Client: The target is arsenate reductase (glutaredoxin) from Pseudomonadota: MITYTLYHNPRCSKSRQTLSLLEQHGITPNIVLYLKTPPSPAILASCLTALGLSPRALLRTQEEAYTTLNLASEQCTDAQLLQAMSDNPALIERPIVMKQTADSCQAILGRPPENVLQLLSQ

The starting minibinder is: QLVRMSRRQQEAIKALYEEMMADRQEPPDEDDEGLTANDGYMIVRVYFEEFMRKMRAKGGRMNEKERRFARYARRFEALQRDVERDERRRQ

Structure prediction before any mutation:
Amino acid sequence: MITYTLYHNPRCSKSRQTLSLLEQHGITPNIVLYLKTPPSPAILASCLTALGLSPRALLRTQEEAYTTLNLASEQCTDAQLLQAMSDNPALIERPIVMKQTADSCQAILGRPPENVLQLLSQ
Amino acid sequence: QLVRMSRRQQEAIKALYEEMMADRQEPPDEDDEGLTANDGYMIVRVYFEEFMRKMRAKGGRMNEKERRFARYARRFEALQRDVERDERRRQ
């Protein structure tokens, strides 16, 4: 069984374009509106592992919380950054698409949205 | 995916979107510039589908917040039927 999960912000154009590409290919993903239902630090860690990214690569540094919480500090641990993103979900870069199969988990960041097509060719 | 809408339908979806976002008391996320009527339709559709899924899974009576959103959901559903009817006529 193959499932797709989209961490979605409907007001983000790249998030909408990524959803559109999935739908054009006959895929109806499980949509998580992460601004209202923030992923836990554990879920974020799983996403980052599948993405091959560090927590800092997922941070939206233009957000007020980034400055307010002093997240630029080199003393912030990965765990602190994941917690900050979970507590302040606007910090999370979007969209994230997770593809789960029986034996693997893959992810892409839909920036550009066409990255999602990498999940469909495998 | 472009949803073809008449001018009247475009005005309806923009009004619905604006009312929905104002009622939620959420400022727009300004990382995007200039929302089209099609953008508004796609945004409202996702919130509508989430609402319908939650109501179906919950069962039982709606609380006050859910009843308020149900009014937006009914307006979107009616608009969606109009758009689909027009699409069938073009085919």

Consultant: All structures and outcomes here are computed predictions, and none is confirmed by experiment.

Client: What comes of changing binder Arg24 to Met and Glu50 to Gln?

Consultant: Arg24, in the first helix, sits near target Lys36; Glu50, in the second, rests against target Leu33. Predicted affinity rises, so this mutant becomes the template for further changes. Met24 only grazes Lys36, which now pairs with binder Glu26, and Gln50 also reaches target Ile31. Removing repulsion between positive charges probably helps, though either change could contribute.

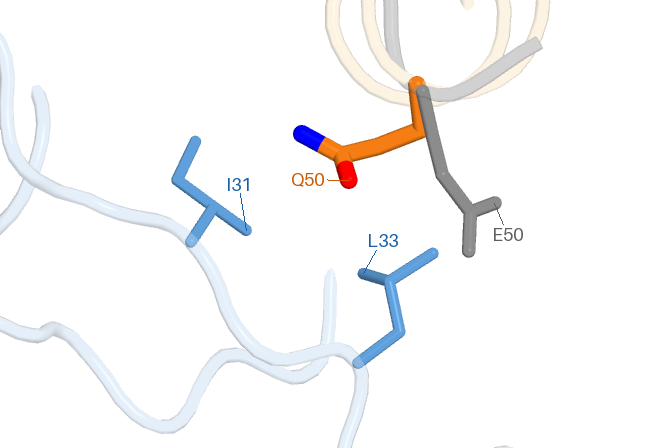
Binder Glu50 to Gln beside target Ile31 and Leu33, with the old side chain gray, the new orange and target residues blue. These views use one predicted model apiece and draw its polar contacts as dashes; some don't hold up in repeat predictions, and the text doesn't count them.

Client: And Ile43 to Val with Tyr47 to Met?

Consultant: On the second helix, Ile43 touches target Pro10 and Arg16, and Tyr47 touches target Pro10 and Leu33. Predicted affinity falls. The binder shifts, with Val43 against target Arg16 and Leu19 and Met47 finding no lasting partner. The larger originals probably fit better around Pro10.

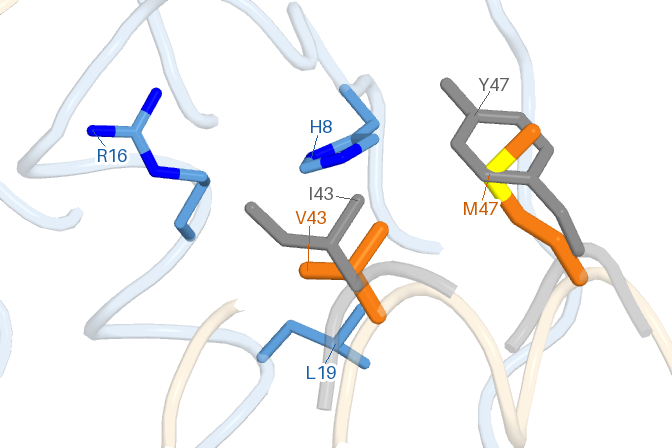
Ile43 to Val and Tyr47 to Met near target His8, Arg16 and Leu19, with the old binder overlaid on the new pose.

Client: What about Asp32 to Tyr and Arg53 to His?

Consultant: Asp32, in the binder's loop, forms salt bridges with target Arg11 and Arg16; helical Arg53 hydrogen-bonds to target Asn30. Predicted affinity falls sharply. The mutant cannot be placed reliably, so its contacts are unknown, but losing an acid between arginines is a plausible cause.

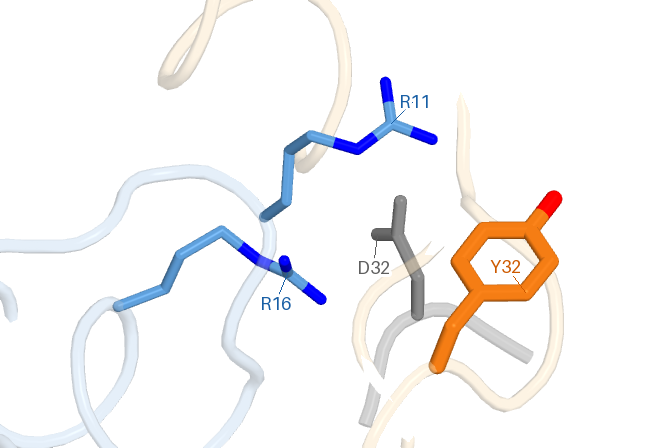
Asp32 to Tyr with target Arg11 and Arg16.

Client: Suppose Asp32 goes to Ser, and Val46 to Ile?

Consultant: Asp32 holds those same arginines, while Val46, on the second helix, meets target His8 and Ile31. Again there is a large fall in predicted affinity, with no dependable binding position. Small and large neutral replacements both accompany a loss, suggesting the charge matters, although neither comes alone.

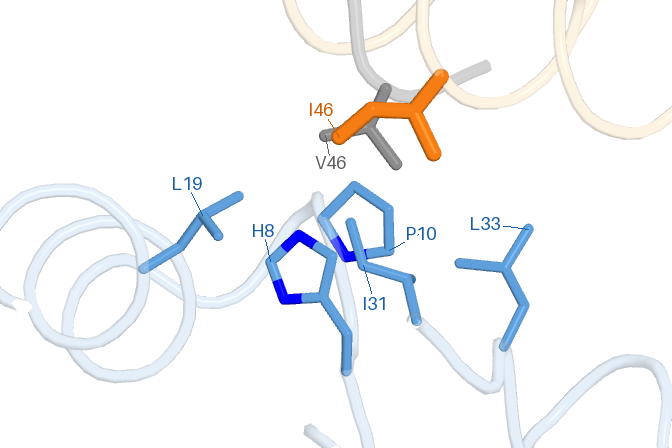
Val46 to Ile among target His8, Pro10, Leu19, Ile31 and Leu33.

Client: How do Pro27 to Trp and Asp31 to Gln fare?

Consultant: In the loop, Pro27's backbone hydrogen-bonds to target Arg11, while Asp31 touches target Cys12 and pairs with target Arg94 and Arg111. Predicted affinity falls. Both replacements merely brush Arg11. Neutral glutamine cannot form salt bridges, and losing proline may loosen the loop.

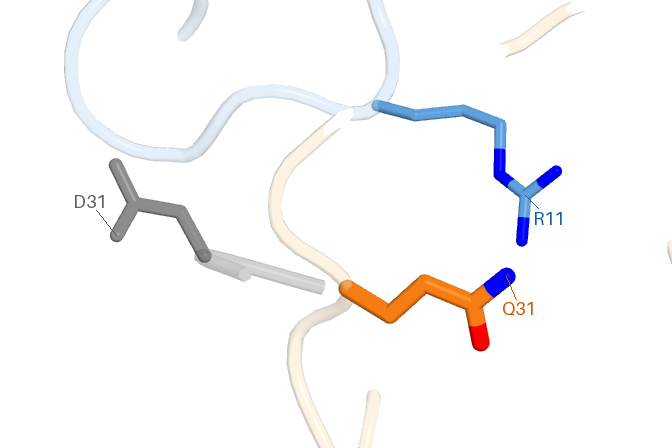
Asp31 to Gln near target Arg11, with the old binder overlaid on the new pose.

Client: What of Tyr17 to Asn plus Glu26 to Tyr?

Consultant: Tyr17, on the first helix, hydrogen-bonds to target Arg11. Loop residue Glu26 does so through its backbone and also pairs with target Lys36. Predicted affinity falls steeply. The binder moves, Asn17 loses contact, and Tyr26 lies against target Pro10, Arg11, Leu35 and Lys36. That packing apparently cannot replace the polar links.

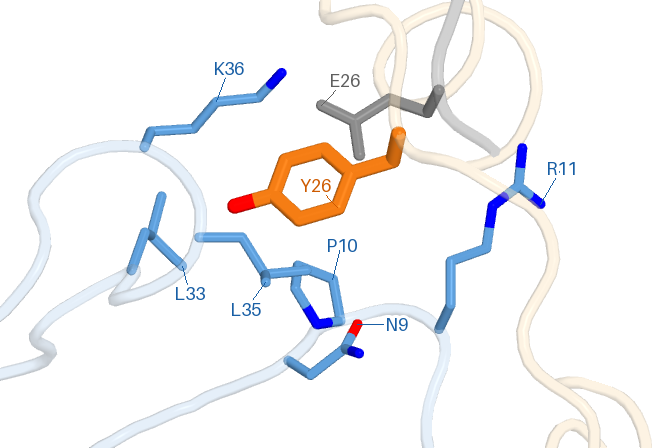
Glu26 to Tyr beside target Pro10, Arg11, Leu35 and Lys36.

Client: And Asp29 to Tyr with Gln50 to Met?

Consultant: Loop residue Asp29 engages the target through a hydrogen bond to Asn9, packing against Arg11 and Cys12, and a salt bridge to Arg94. Gln50 touches target Ile31 and Leu33. The fall in predicted affinity is large. Met50 keeps its neighbours, but Tyr29 retains only Arg11, making the lost aspartate the likelier cause.

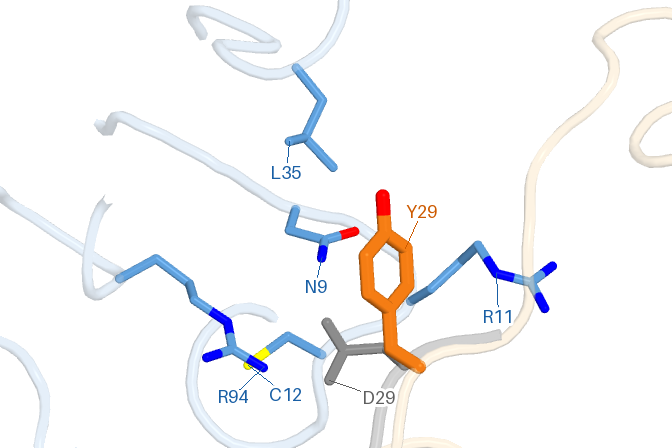
Asp29 to Tyr among target Asn9, Arg11, Cys12 and Arg94.

Client: What happens with Tyr17 to Phe and Tyr41 to Trp?

Consultant: Tyr17 hydrogen-bonds to target Arg11; Tyr41, on the second helix, has no stable target contact. Predicted affinity rises, making this the template. Phe17 rests against Arg11, and Trp41 remains unengaged. The hydroxyl at 17 seems dispensable, but the contacts don't explain the gain.

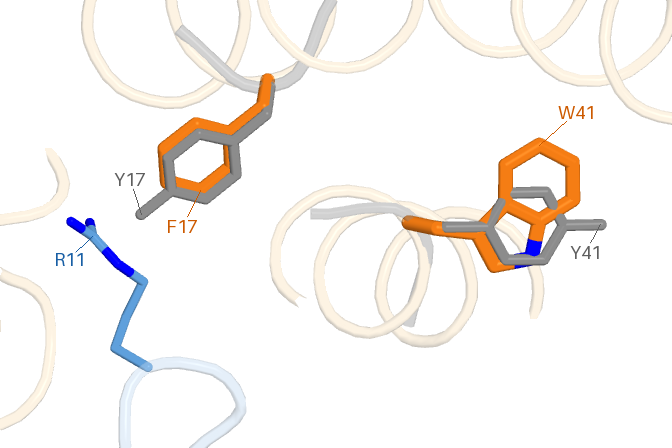
Tyr17 to Phe and Tyr41 to Trp, with target Arg11.

Client: How about Met55 to Ile and Glu64 to Ala?

Consultant: They sit on the second and third helices, neither holding the target. Predicted affinity is essentially unchanged, and the template stays. The replacements are equally uninvolved, which probably explains it, although binder Met42 now meets target Arg16.

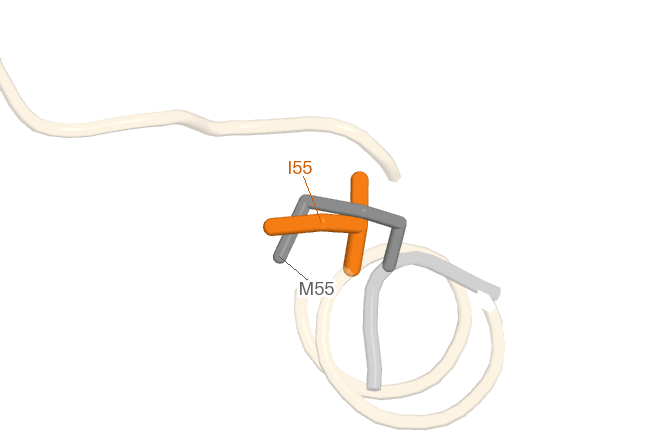
Met55 to Ile, with no target residue close enough to draw.

Client: And Glu30 to Trp together with Met42 to Asp?

Consultant: In the loop, Glu30 pairs with target Arg60 and Arg94 and hydrogen-bonds to target Gln62, near the target's like-charged Glu63. Helical Met42 grazes target Arg16 and Leu19. Predicted affinity falls heavily, and no trustworthy arrangement emerges. Losing those salt bridges or putting a charge beside leucine could each be responsible.

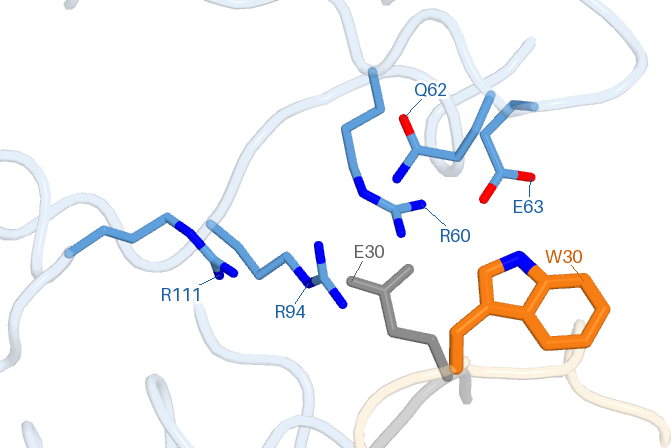
Glu30 to Trp with target Arg60, Gln62, Glu63, Arg94 and Arg111.

Client: What do Pro28 to Trp and Asp39 to Trp do?

Consultant: Pro28, in the loop, skims target Arg11; Asp39, on the second helix, forms a salt bridge with target Arg16. Predicted affinity falls a long way. Each tryptophan lies against the corresponding arginine, but that bridge disappears, as does binder Asp32's with Arg11. Bulk seems a poor substitute for charge pairing here.

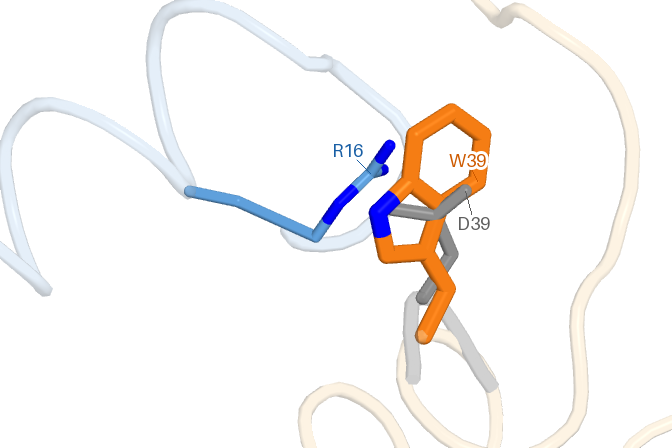
Asp39 to Trp beside target Arg16.

Client: What about Pro27 to Asp with Glu30 to Phe?

Consultant: Pro27 makes its backbone bond to target Arg11, and Glu30 engages target Arg60, Gln62 and Arg94. Predicted affinity falls sharply, leaving the binder's placement uncertain. An acid added elsewhere in the loop apparently cannot make up for losing these residues.

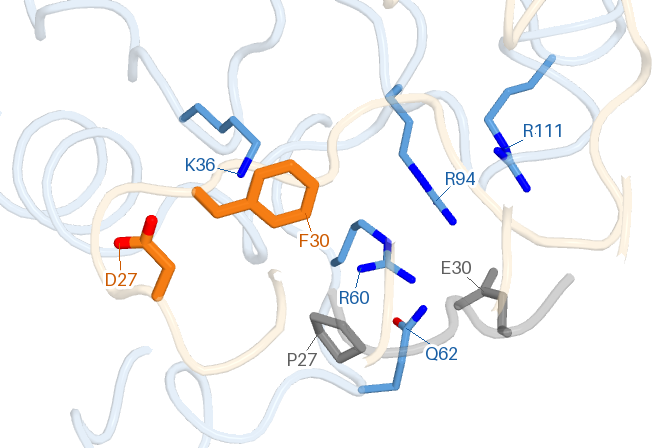
Pro27 to Asp and Glu30 to Phe, overlaid on the template's pose, near target Lys36, Arg60, Gln62 and Arg94.

Client: And Gln50 to Glu with Met55 to Ile?

Consultant: Gln50 touches target Ile31 and Leu33, while Met55 has no regular partner. Predicted affinity holds about level, so the template stands. Glu50 keeps only Leu33, Ile55 stays unengaged, and binder Met42 meets target Arg16 and Leu19. Tolerating this reversal suggests that the first mutant's gain owes more to Met24.

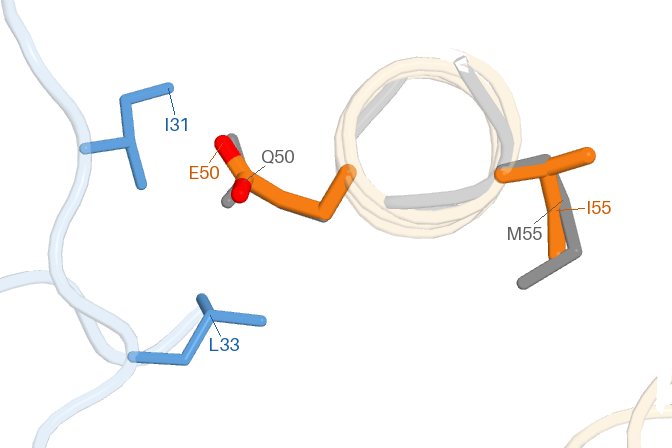
Gln50 to Glu and Met55 to Ile, with target Ile31 and Leu33.

Client: How does Asp39 to Tyr with Gln50 to Met turn out?

Consultant: Asp39 pairs with target Arg16, and Gln50 lies against target Ile31 and Leu33. Predicted affinity falls greatly, with no reliable picture of the complex. Losing the acid at 39 again looks costly, but Met50 also appears in both this and an earlier steep loss, so it may share the blame.

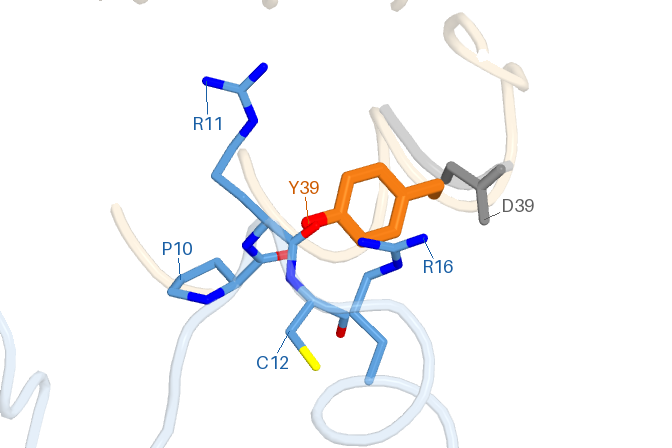
Asp39 to Tyr, overlaid on the template's pose, near target Pro10, Arg11, Cys12 and Arg16.

Client: What follows from Gly40 to Glu and Glu66 to Asp?

Consultant: Neither Gly40, on the second helix, nor Glu66, on the third, consistently touches the target. Predicted affinity rises, and this becomes the template. The new residues make no lasting contact either, but binder Met42 settles against target Arg16, Leu19 and Ser20, while binder Phe17 leaves target Arg11. Replacing flexible glycine may steady the helix, though neither change is isolated.

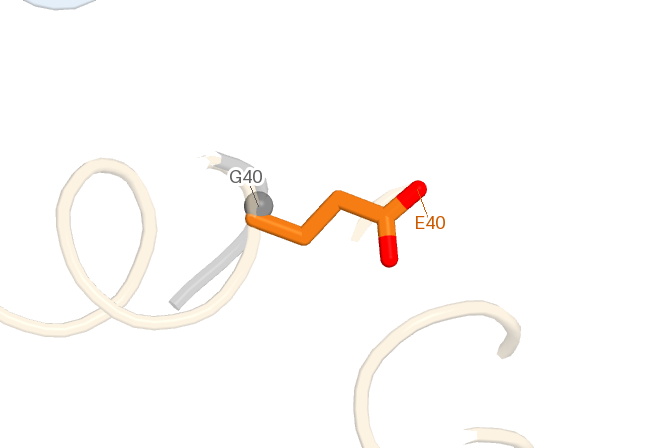
Gly40 to Glu, with no target residue within drawing range.

Client: And Ala37 to Pro with Arg45 to Lys?

Consultant: Both are on the second helix, where Ala37 lacks a target partner and Arg45 pairs with target Glu23. Predicted affinity falls steeply. Neither replacement holds the target, and binder Met42 loses target Arg16 and Leu19. Proline may distort the helix, and the shorter lysine may not reach Glu23.

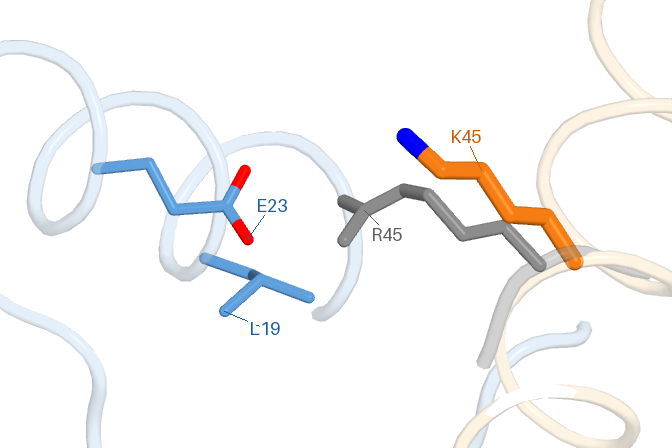
Arg45 to Lys near target Leu19 and Glu23.

Client: Which design is best overall?

Consultant: The one carrying Tyr17 to Phe, Arg24 to Met, Gly40 to Glu, Tyr41 to Trp, Glu50 to Gln and Glu66 to Asp. Its predicted affinity is far above the start's, and its interface is confidently modelled. Its sequence is: QLVRMSRRQQEAIKALFEEMMADMQEPPDEDDEGLTANDEWMIVRVYFEQFMRKMRAKGGRMNEKDRRFARYARRFEALQRDVERDERRRQ

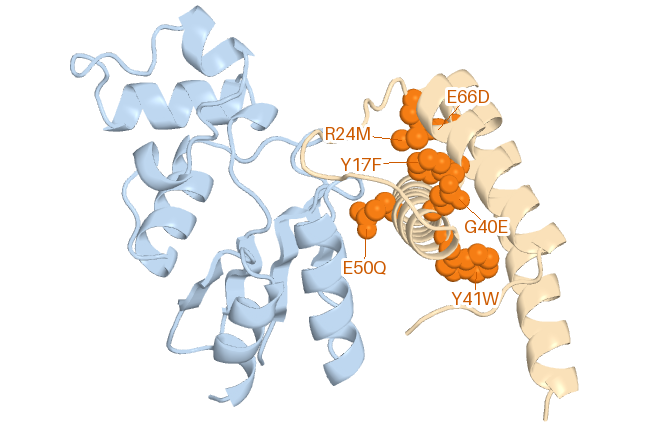
The final complex, with the target pale blue, the binder pale orange and side chains that differ from the start as orange spheres.

Client: So what does this target want from a binder?

Consultant: The predictions favor an acidic loop facing the target's positive residues: binder Glu26 at Lys36, Asp29 at Arg94, Glu30 at Arg60, Asp31 at Arg94 and Arg111, and Asp32 at Arg16. On the binder's second helix, they favor Asp39 and Arg45 opposite target Arg16 and Glu23, plus hydrophobic Met42, Ile43, Val46 and Tyr47 across the target's Pro10, Leu19, Ile31 and Leu33. Binder position 50 accepts Gln or Glu, and a neutral residue seems preferable to Arg at 24.

They argue against trading those acids for aromatic or other neutral side chains, shrinking the residues at 43 and 47, or putting proline in that helix. Because the changes come in pairs, each preference is an inference, but every predicted gain comes from changes that spare these salt-bridging and hydrophobic residues.